# Nanobody substitutions against a bacterial HIT family protein

The surface covered by this nanobody (VHH), on a bacterial HIT family protein, consisted of one face of a helix and the strands beside it. The helix presented two glutamates among small and hydrophobic side chains, while the strands contributed a leucine and two arginines.

Target sequence: MPSDCPFCSPEPGRVLRAAERALALRDAFPLSEGHTLVVPVRHAGSLFDLSEEERADVWALVAEVRNGLAGELEPDGFTIGVNDGEAAGQTVSHTHVHVIPRWSGDVPDPAGGIRHVIPGRARYWERG

Starting nanobody: EVQLVESGGGVVQPGGSLRLSCAASGFTFGNSRMSWVRQAPGKGPEWVSSISSLSSIILYADSVKGRFTISRDNSKNTLYLQMNSLRPEDTALYYCAKEEFLTPEIDYSSQGTLVTVSS

The two are predicted to dock like this:
């Protein structure tokens, strides 16, 4: 296990939930209250390098995280996603799924959602 | 307010079975991870089992693995514990608990249901 990976040996206070092959961790730089990462226990660079069992545990834990945050914080929605590869902005080589609670008004223009990852290109209905 | 009401306890011989139920109200049951905790006479509380909101992640203490089965019915807001092959060391007051997500604590403030395993 790489000794400098923040997800291979996370501080105990960061761990919110565990499955056999996946962990739910508090994001160190949360975009919103409750922003949570779901990671495989094994150090792997991509979700697509995981075994079927590992992927199943990751997604089961994503569902538990989303439901737990929904029950406790009552956000108006969620943004859930993965930066897979350097070109998509992955900065930690241990793959991680973001679960980000969202509230109405938290940004001025939320329409398009994930499409905002390329600035200025999210509102496809206006180009038409 | 959160309310958890356990039932199904009783006196049973070693090797016997019991099914515990926990009726939940005052929160969105289907969003919460739930657990069973037991406390034997004169001992501290012992975690027994947990089940995720959609039943996709299920965990057991080593002392009960293979003998106990946790389950839930979200349409009835009810948590269950099927206990088979009971042993005298399973004698305890059994509580169900709602697990908080952001503060990973188990909160049990109910009356519990007593299970006594003796010949």
């Amino acid at each position: 296990m790489p000794s400098d990976c923040p997800f291979c040996s996370p501080e105990p206070g960061r761990v919110l939930r565990a499955a056999e092959r996946a962990l739910a961790l508090r994001d160190a730089f949360p975009l919103s209250e409750g922003h949570t990462l779901v990671v495989p226990v094994r150090h792997a660079g991509s979700l697509f390098d995981l075994s079927e069992e590992e992927r199943a545990d990751v997604w089961a834990l994503v569902a538990e995280v989303r439901n737990g945050l929904a029950g406790e914080l009552e956000p108006d929605g969620f943004t859930i996603g993965v930066n897979d590869g350097e070109a998509a902005g992955q900065t930690v080589s241990h793959t991680h799924v973001h679960v980000i609670p969202r509230w109405s008004g938290d940004v001025p223009d939320p329409a398009g959602g994930i499409r905002h990852v390329i600035p200025g290109r999210a509102r496809y209905w206006e180009r038409g | 307010e959160v309310q958890l009401v356990e039932s199904g306890g009783g006196v049973v011989q070693p090797g016997g079975s019991l099914r515990l139920s926990c009726a939940a109200s005052g929160f969105t049951f289907g969003n919460s991870r739930m657990s069973w905790v037991r406390q034997a006479p004169g001992k501290g509380p012992e975690w027994v089992s947990s089940i995720s909101s959609l039943s996709s992640i299920i965990l057991y203490a080593d002392s009960v693995k293979g003998r106990f089965t946790i389950s839930r019915d979200n349409s009835k807001n009810t948590l269950y514990l099927q206990m088979n092959s009971l042993r005298p060391e399973d004698t305890a007051l059994y509580y169900c608990a709602k697990e908080e997500f952001l503060t990973p604590e188990i909160d049990y403030s109910s009356q519990g249901t007593l299970v006594t395993v003796s010949s």

All structures and effects on binding were computed with a model, not measured. Residues are numbered sequentially along each chain, not by an antibody scheme. Each round was built on the running best and compared with it.

## CDR3 and the end of the target helix

Round 1, E100N/P104N, was predicted to boost binding greatly. The binder's Glu100 had sat near the like-charged target Glu72, whereas neutral Asn100 hydrogen-bonded to it. Further along CDR3, Asn104 made a hydrogen bond to target Arg17, which proline had only grazed. Relieved repulsion and the added polar contacts probably helped, though neither substitution was tested alone. Both entered the running best.

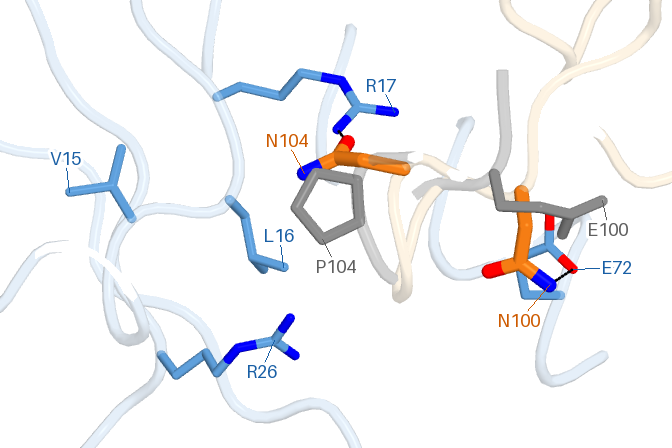
E100N/P104N near target Arg17 and Glu72, with old side chains in gray, new ones in orange and target residues in blue. These views use one predicted model apiece and draw its polar contacts as dashes; the description keeps to bonds found in a majority of the models.

In round 2, F101G/D107E was predicted to weaken binding. The binder's Phe101 had lain against target Arg17, Val65, Gly68, Leu69 and Glu72, and glycine kept only a backbone hydrogen bond to Glu72. Binder position 107 stayed acidic beside that glutamate, so losing the ring seemed the likelier cause.

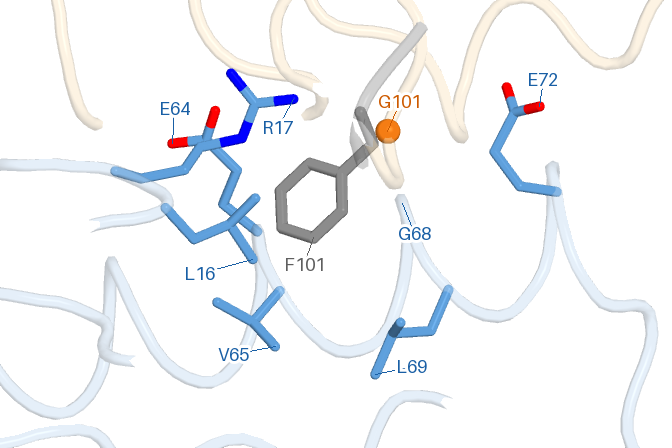
F101G with target Arg17, Val65, Gly68, Leu69 and Glu72.

Round 3 brought N31H/K98Y, which was predicted to impair binding severely. Tyrosine could not replace the salt bridge from the binder's Lys98 to target Glu72, and His31 in CDR1 touched target Asn67 but no longer Gly71. Either loss may have mattered.

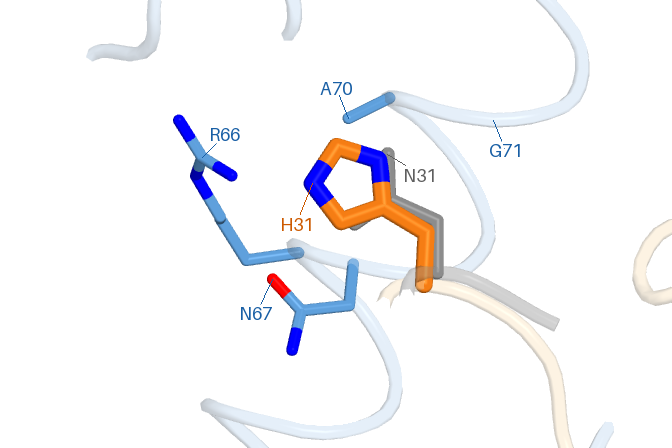
N31H beside target Asn67 and Gly71.

## The hydrophobic patches under CDR2 and CDR3

I57F, in round 4, was predicted to strengthen binding. Isoleucine at this CDR2 position had hardly reached the target, while phenylalanine rested on target Ala19, Ala60 and Leu61. The longer, flat side chain apparently covered this nonpolar patch better, and it was carried forward.

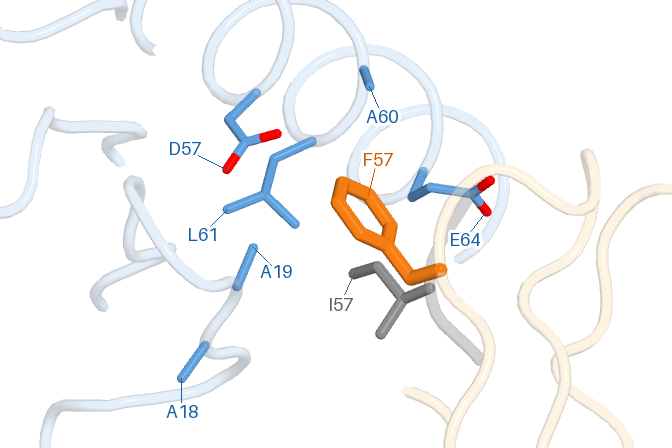
I57F with target Ala19, Ala60 and Leu61.

Round 5 tested F57W, which was predicted to diminish binding. Tryptophan touched the same patch and also target Glu64, so lost contacts did not explain the result. The bulkier ring may have fitted less comfortably, and the binder kept Phe57.

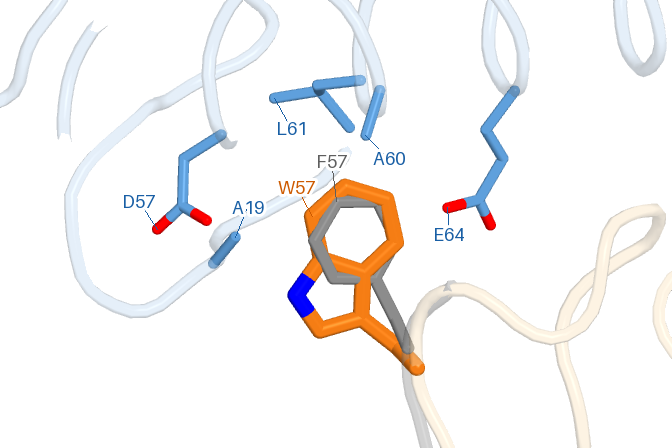
F57W with target Ala19, Ala60, Leu61 and Glu64.

The substitution in round 6, L102H, was predicted to weaken binding sharply. The binder's Leu102 had nestled against target Glu72 and Leu73 and made a backbone hydrogen bond to target Arg26. Histidine kept only glancing contacts, suggesting that a polar ring could not seat this part of CDR3 as leucine did.

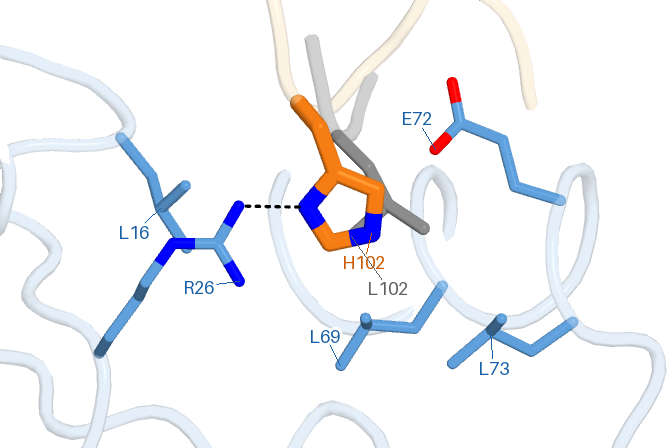
L102H among target Leu16, Arg26, Glu72 and Leu73.

## The exposed helix face and target Arg17

In round 7, N31K/S52K was predicted to impair binding greatly. The binder's Asn31 had touched target Asn67, and its Ser52 had lain at the edge of target Glu64. The variant could not be placed reliably on the target, so its contacts were unknown. Lysine might seem a natural partner for a glutamate, but there may have been too little room.

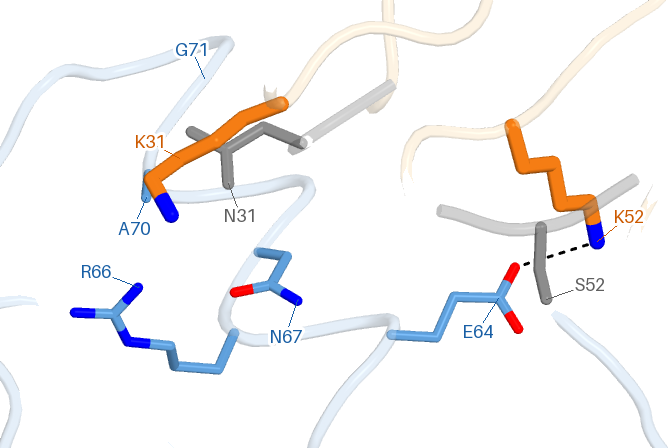
N31K/S52K with target Glu64, Asn67 and Gly71.

L54K/N104V followed in round 8 and was predicted to diminish binding severely. Beforehand, the binder's Leu54 had skimmed the helix and its Asn104 had hydrogen-bonded to target Arg17, which a valine side chain cannot do. No dependable bound arrangement emerged, and the effects of the two substitutions could not be separated.

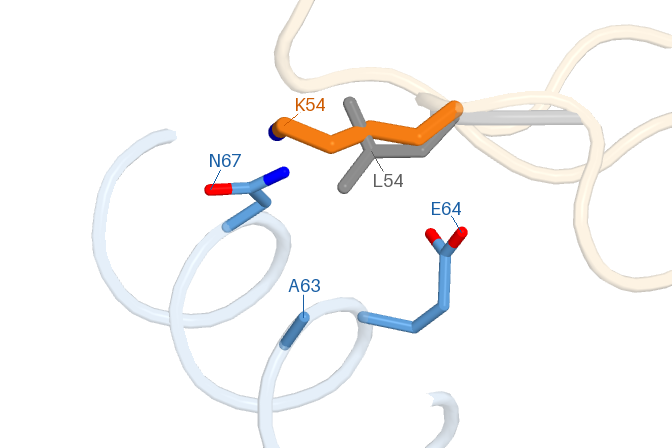
L54K laid onto the earlier design's pose, near target Ala63, Glu64 and Asn67.

Round 9, G30S/N31A, was predicted to weaken binding. In CDR1, Ser30 gained a backbone hydrogen bond to target Asn67, and Ala31 still touched that residue. In CDR3, however, Asn100 lost its packing against target Glu72 and Phe101 lost its backbone bond to target Arg17, which perhaps outweighed the gains along the helix.

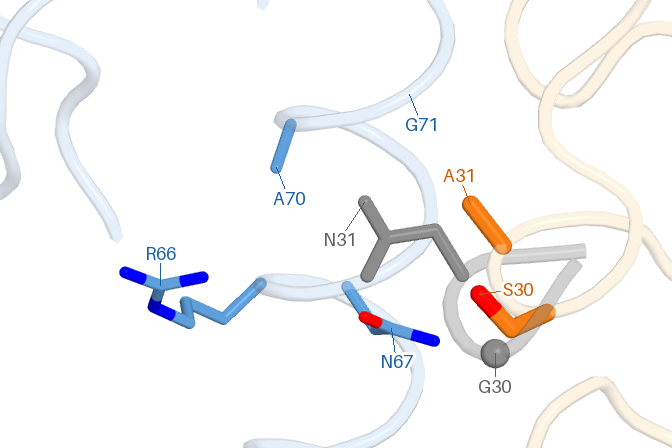
G30S/N31A near target Asn67 and Gly71.

For round 10, the pair N31H/S52N was predicted to impair binding substantially. The binder's His31 preserved the contact with target Asn67, and its Asn52 gained a hydrogen bond to target Glu64. Meanwhile, binder Phe57 came away from target Ala60 and Leu61, so the new bond may have come at the expense of hydrophobic packing.

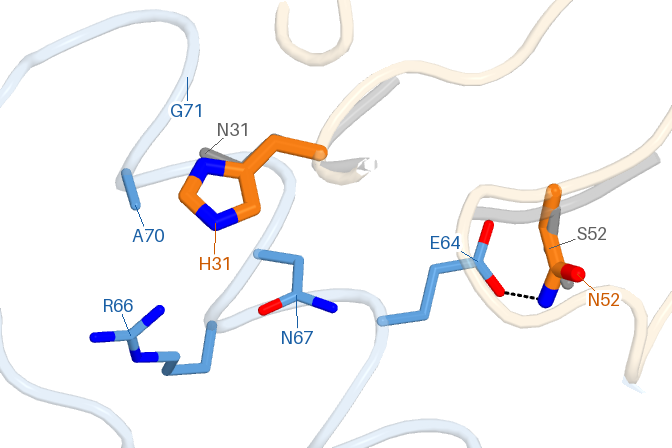
N31H/S52N with target Glu64, Asn67 and Gly71.

G30T, in round 11, was predicted to leave binding essentially unchanged. Threonine, like glycine, only brushed target Asn67, as suited a position on the rim of the interface. The running best retained Gly30.

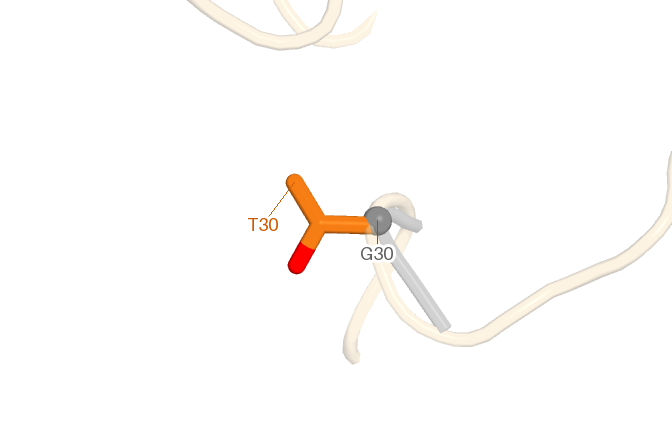
G30T, with no target residue close enough to be drawn.

Round 12 introduced S32A/R33P, which was predicted to improve binding. Binder position 32 had no stable target contact before or after. The binder's Arg33 had held a positive charge near target Arg17, and proline removed it while scarcely touching the target. Elsewhere, binder Asn31 and Leu54 gained contact with target Gly71 and Ala63, respectively. Less repulsion or a reshaped CDR1 could account for the result, and both substitutions joined the running best.

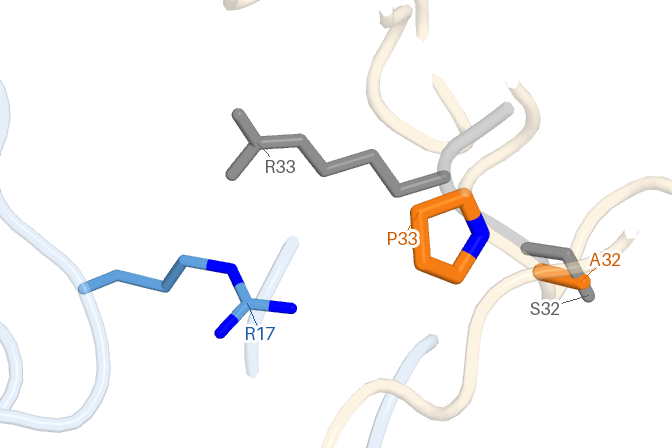
S32A/R33P beside target Arg17.

## The centre of the site and its flanks

In round 13, S56K/F101Q was predicted to diminish binding greatly. The binder's Gln101 hydrogen-bonded to target Arg17 but gave up most of the ring's packing, including that against target Leu16 and Val65. In CDR2, Lys56 kept the backbone bond to target Glu64 but lost the one made by serine's hydroxyl. The new contacts apparently could not repay these losses.

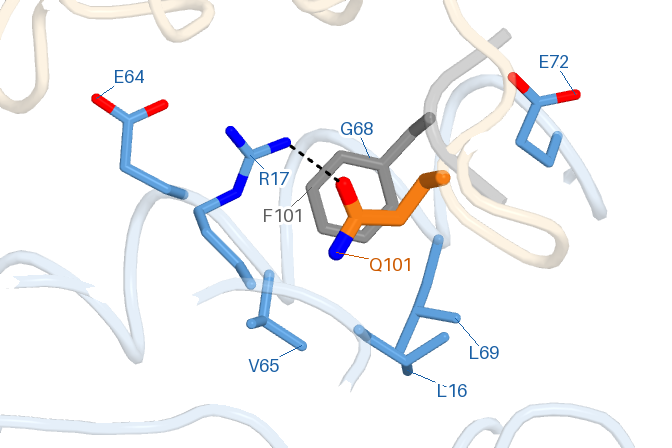
F101Q among target Leu16, Arg17, Val65 and Gly68.

F101R alone, in round 14, was predicted to weaken binding drastically. The binder's Phe101 had bridged the target's strand and helix, and with arginine there the model settled on no trustworthy complex. A charged side chain probably suited this largely nonpolar spot poorly, especially beside target Arg17. The glycine and glutamine variants were also consistent with a need for the hydrophobic ring.

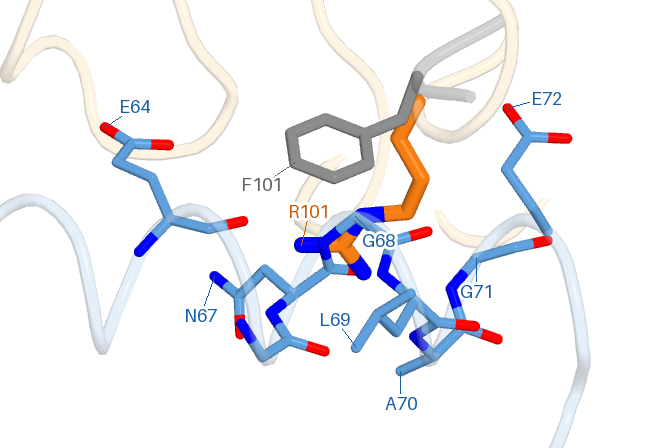
F101R laid onto the earlier design's pose, with target Glu64, Gly68 and Glu72.

Round 15, L54K/N104Q, was predicted to impair binding severely. The binder's Lys54 kept leucine's contacts and added target Asn67, while Gln104 traded the bond to target Arg17 for bonds to the backbone of target Val15 and Leu16. These contacts did not readily explain so large an effect.

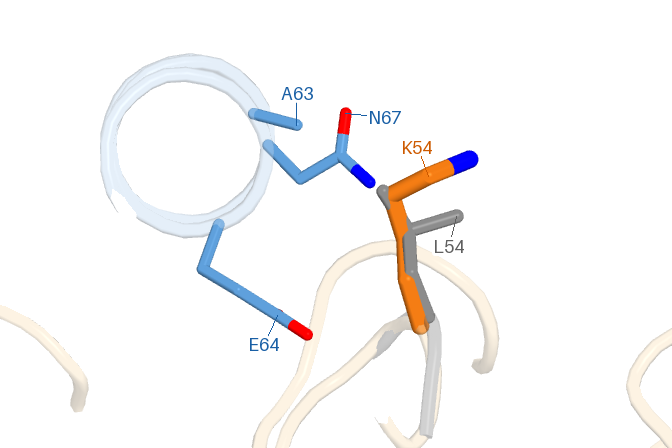
L54K beside target Ala63, Glu64 and Asn67.

The pair in round 16, L54I/F101R, was predicted to diminish binding sharply. The binder's Leu54 had rested on target Ala63 and Glu64, with Phe101 at the centre of the site, but the variant's placement was too uncertain to assign contacts. Because F101R had done similar damage alone, little could be inferred about isoleucine.

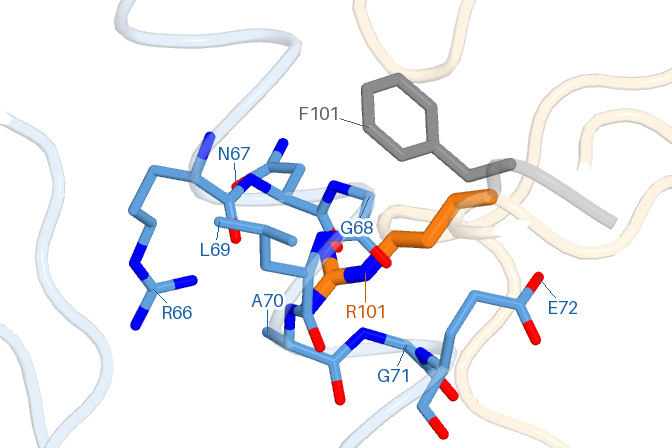
F101R superimposed on the earlier design's pose, near target Gly68, Leu69 and Glu72.

In round 17, F57I/N104R was predicted to make little difference to binding. Of phenylalanine's contacts, the binder's Ile57 kept only target Ala19, and Arg104 replaced the hydrogen bond to target Arg17 with a nearby like charge. Both changes looked unfavorable, so the contacts left this outcome unexplained. The running best stayed as it was.

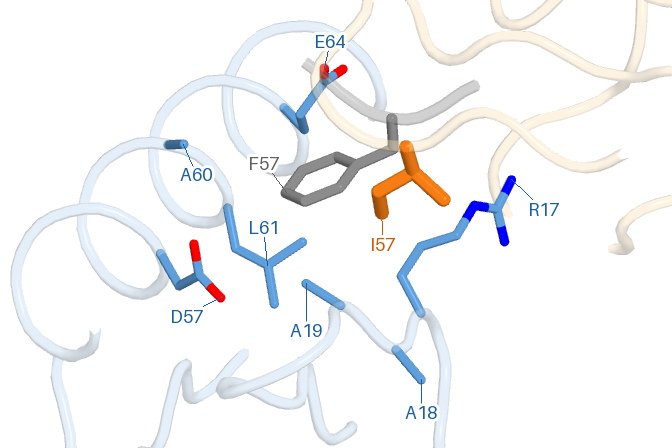
F57I with target Ala19, Ala60 and Leu61.

## The interface as a whole

The best design overall came from round 12 and carried S32A/R33P/I57F/E100N/P104N. Together, these substitutions were predicted to strengthen binding greatly over the start, and the interface was modelled with confidence.

Final nanobody: EVQLVESGGGVVQPGGSLRLSCAASGFTFGNAPMSWVRQAPGKGPEWVSSISSLSSFILYADSVKGRFTISRDNSKNTLYLQMNSLRPEDTALYYCAKENFLTNEIDYSSQGTLVTVSS

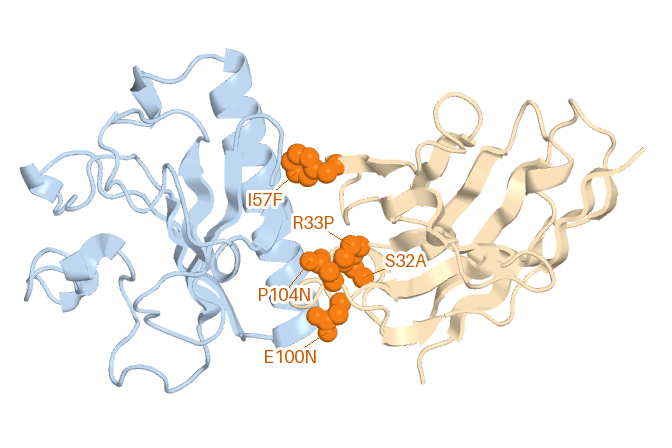
The whole final complex, with the target in pale blue, the binder in pale orange and side chains that differ from the start as orange spheres.

The predictions favored a binder with three hydrophobic anchors: Phe101 between the target's strand and helix, Leu102 against target Leu16 and Leu73, and Phe57 over target Ala19, Ala60 and Leu61. Around them sat polar partners for the target's charges. Binder Lys98 and neutral Asn100 met target Glu72, the small binder residues Ser52, Ser53 and Ser56 hydrogen-bonded to target Glu64, and binder Asn104 reached target Arg17. In CDR1, the favored combination was Asn31 against the helix with Ala32 and an uncharged Pro33.

Single substitutions argued against arginine at binder position 101, histidine at 102 and, less strongly, tryptophan at 57. On the weaker evidence of paired substitutions, the predictions also disfavored replacing the binder's Asn31 or Lys98, putting lysine at its positions 52, 54 or 56, and leaving its positions 33 and 100 with the same charge as their target neighbors.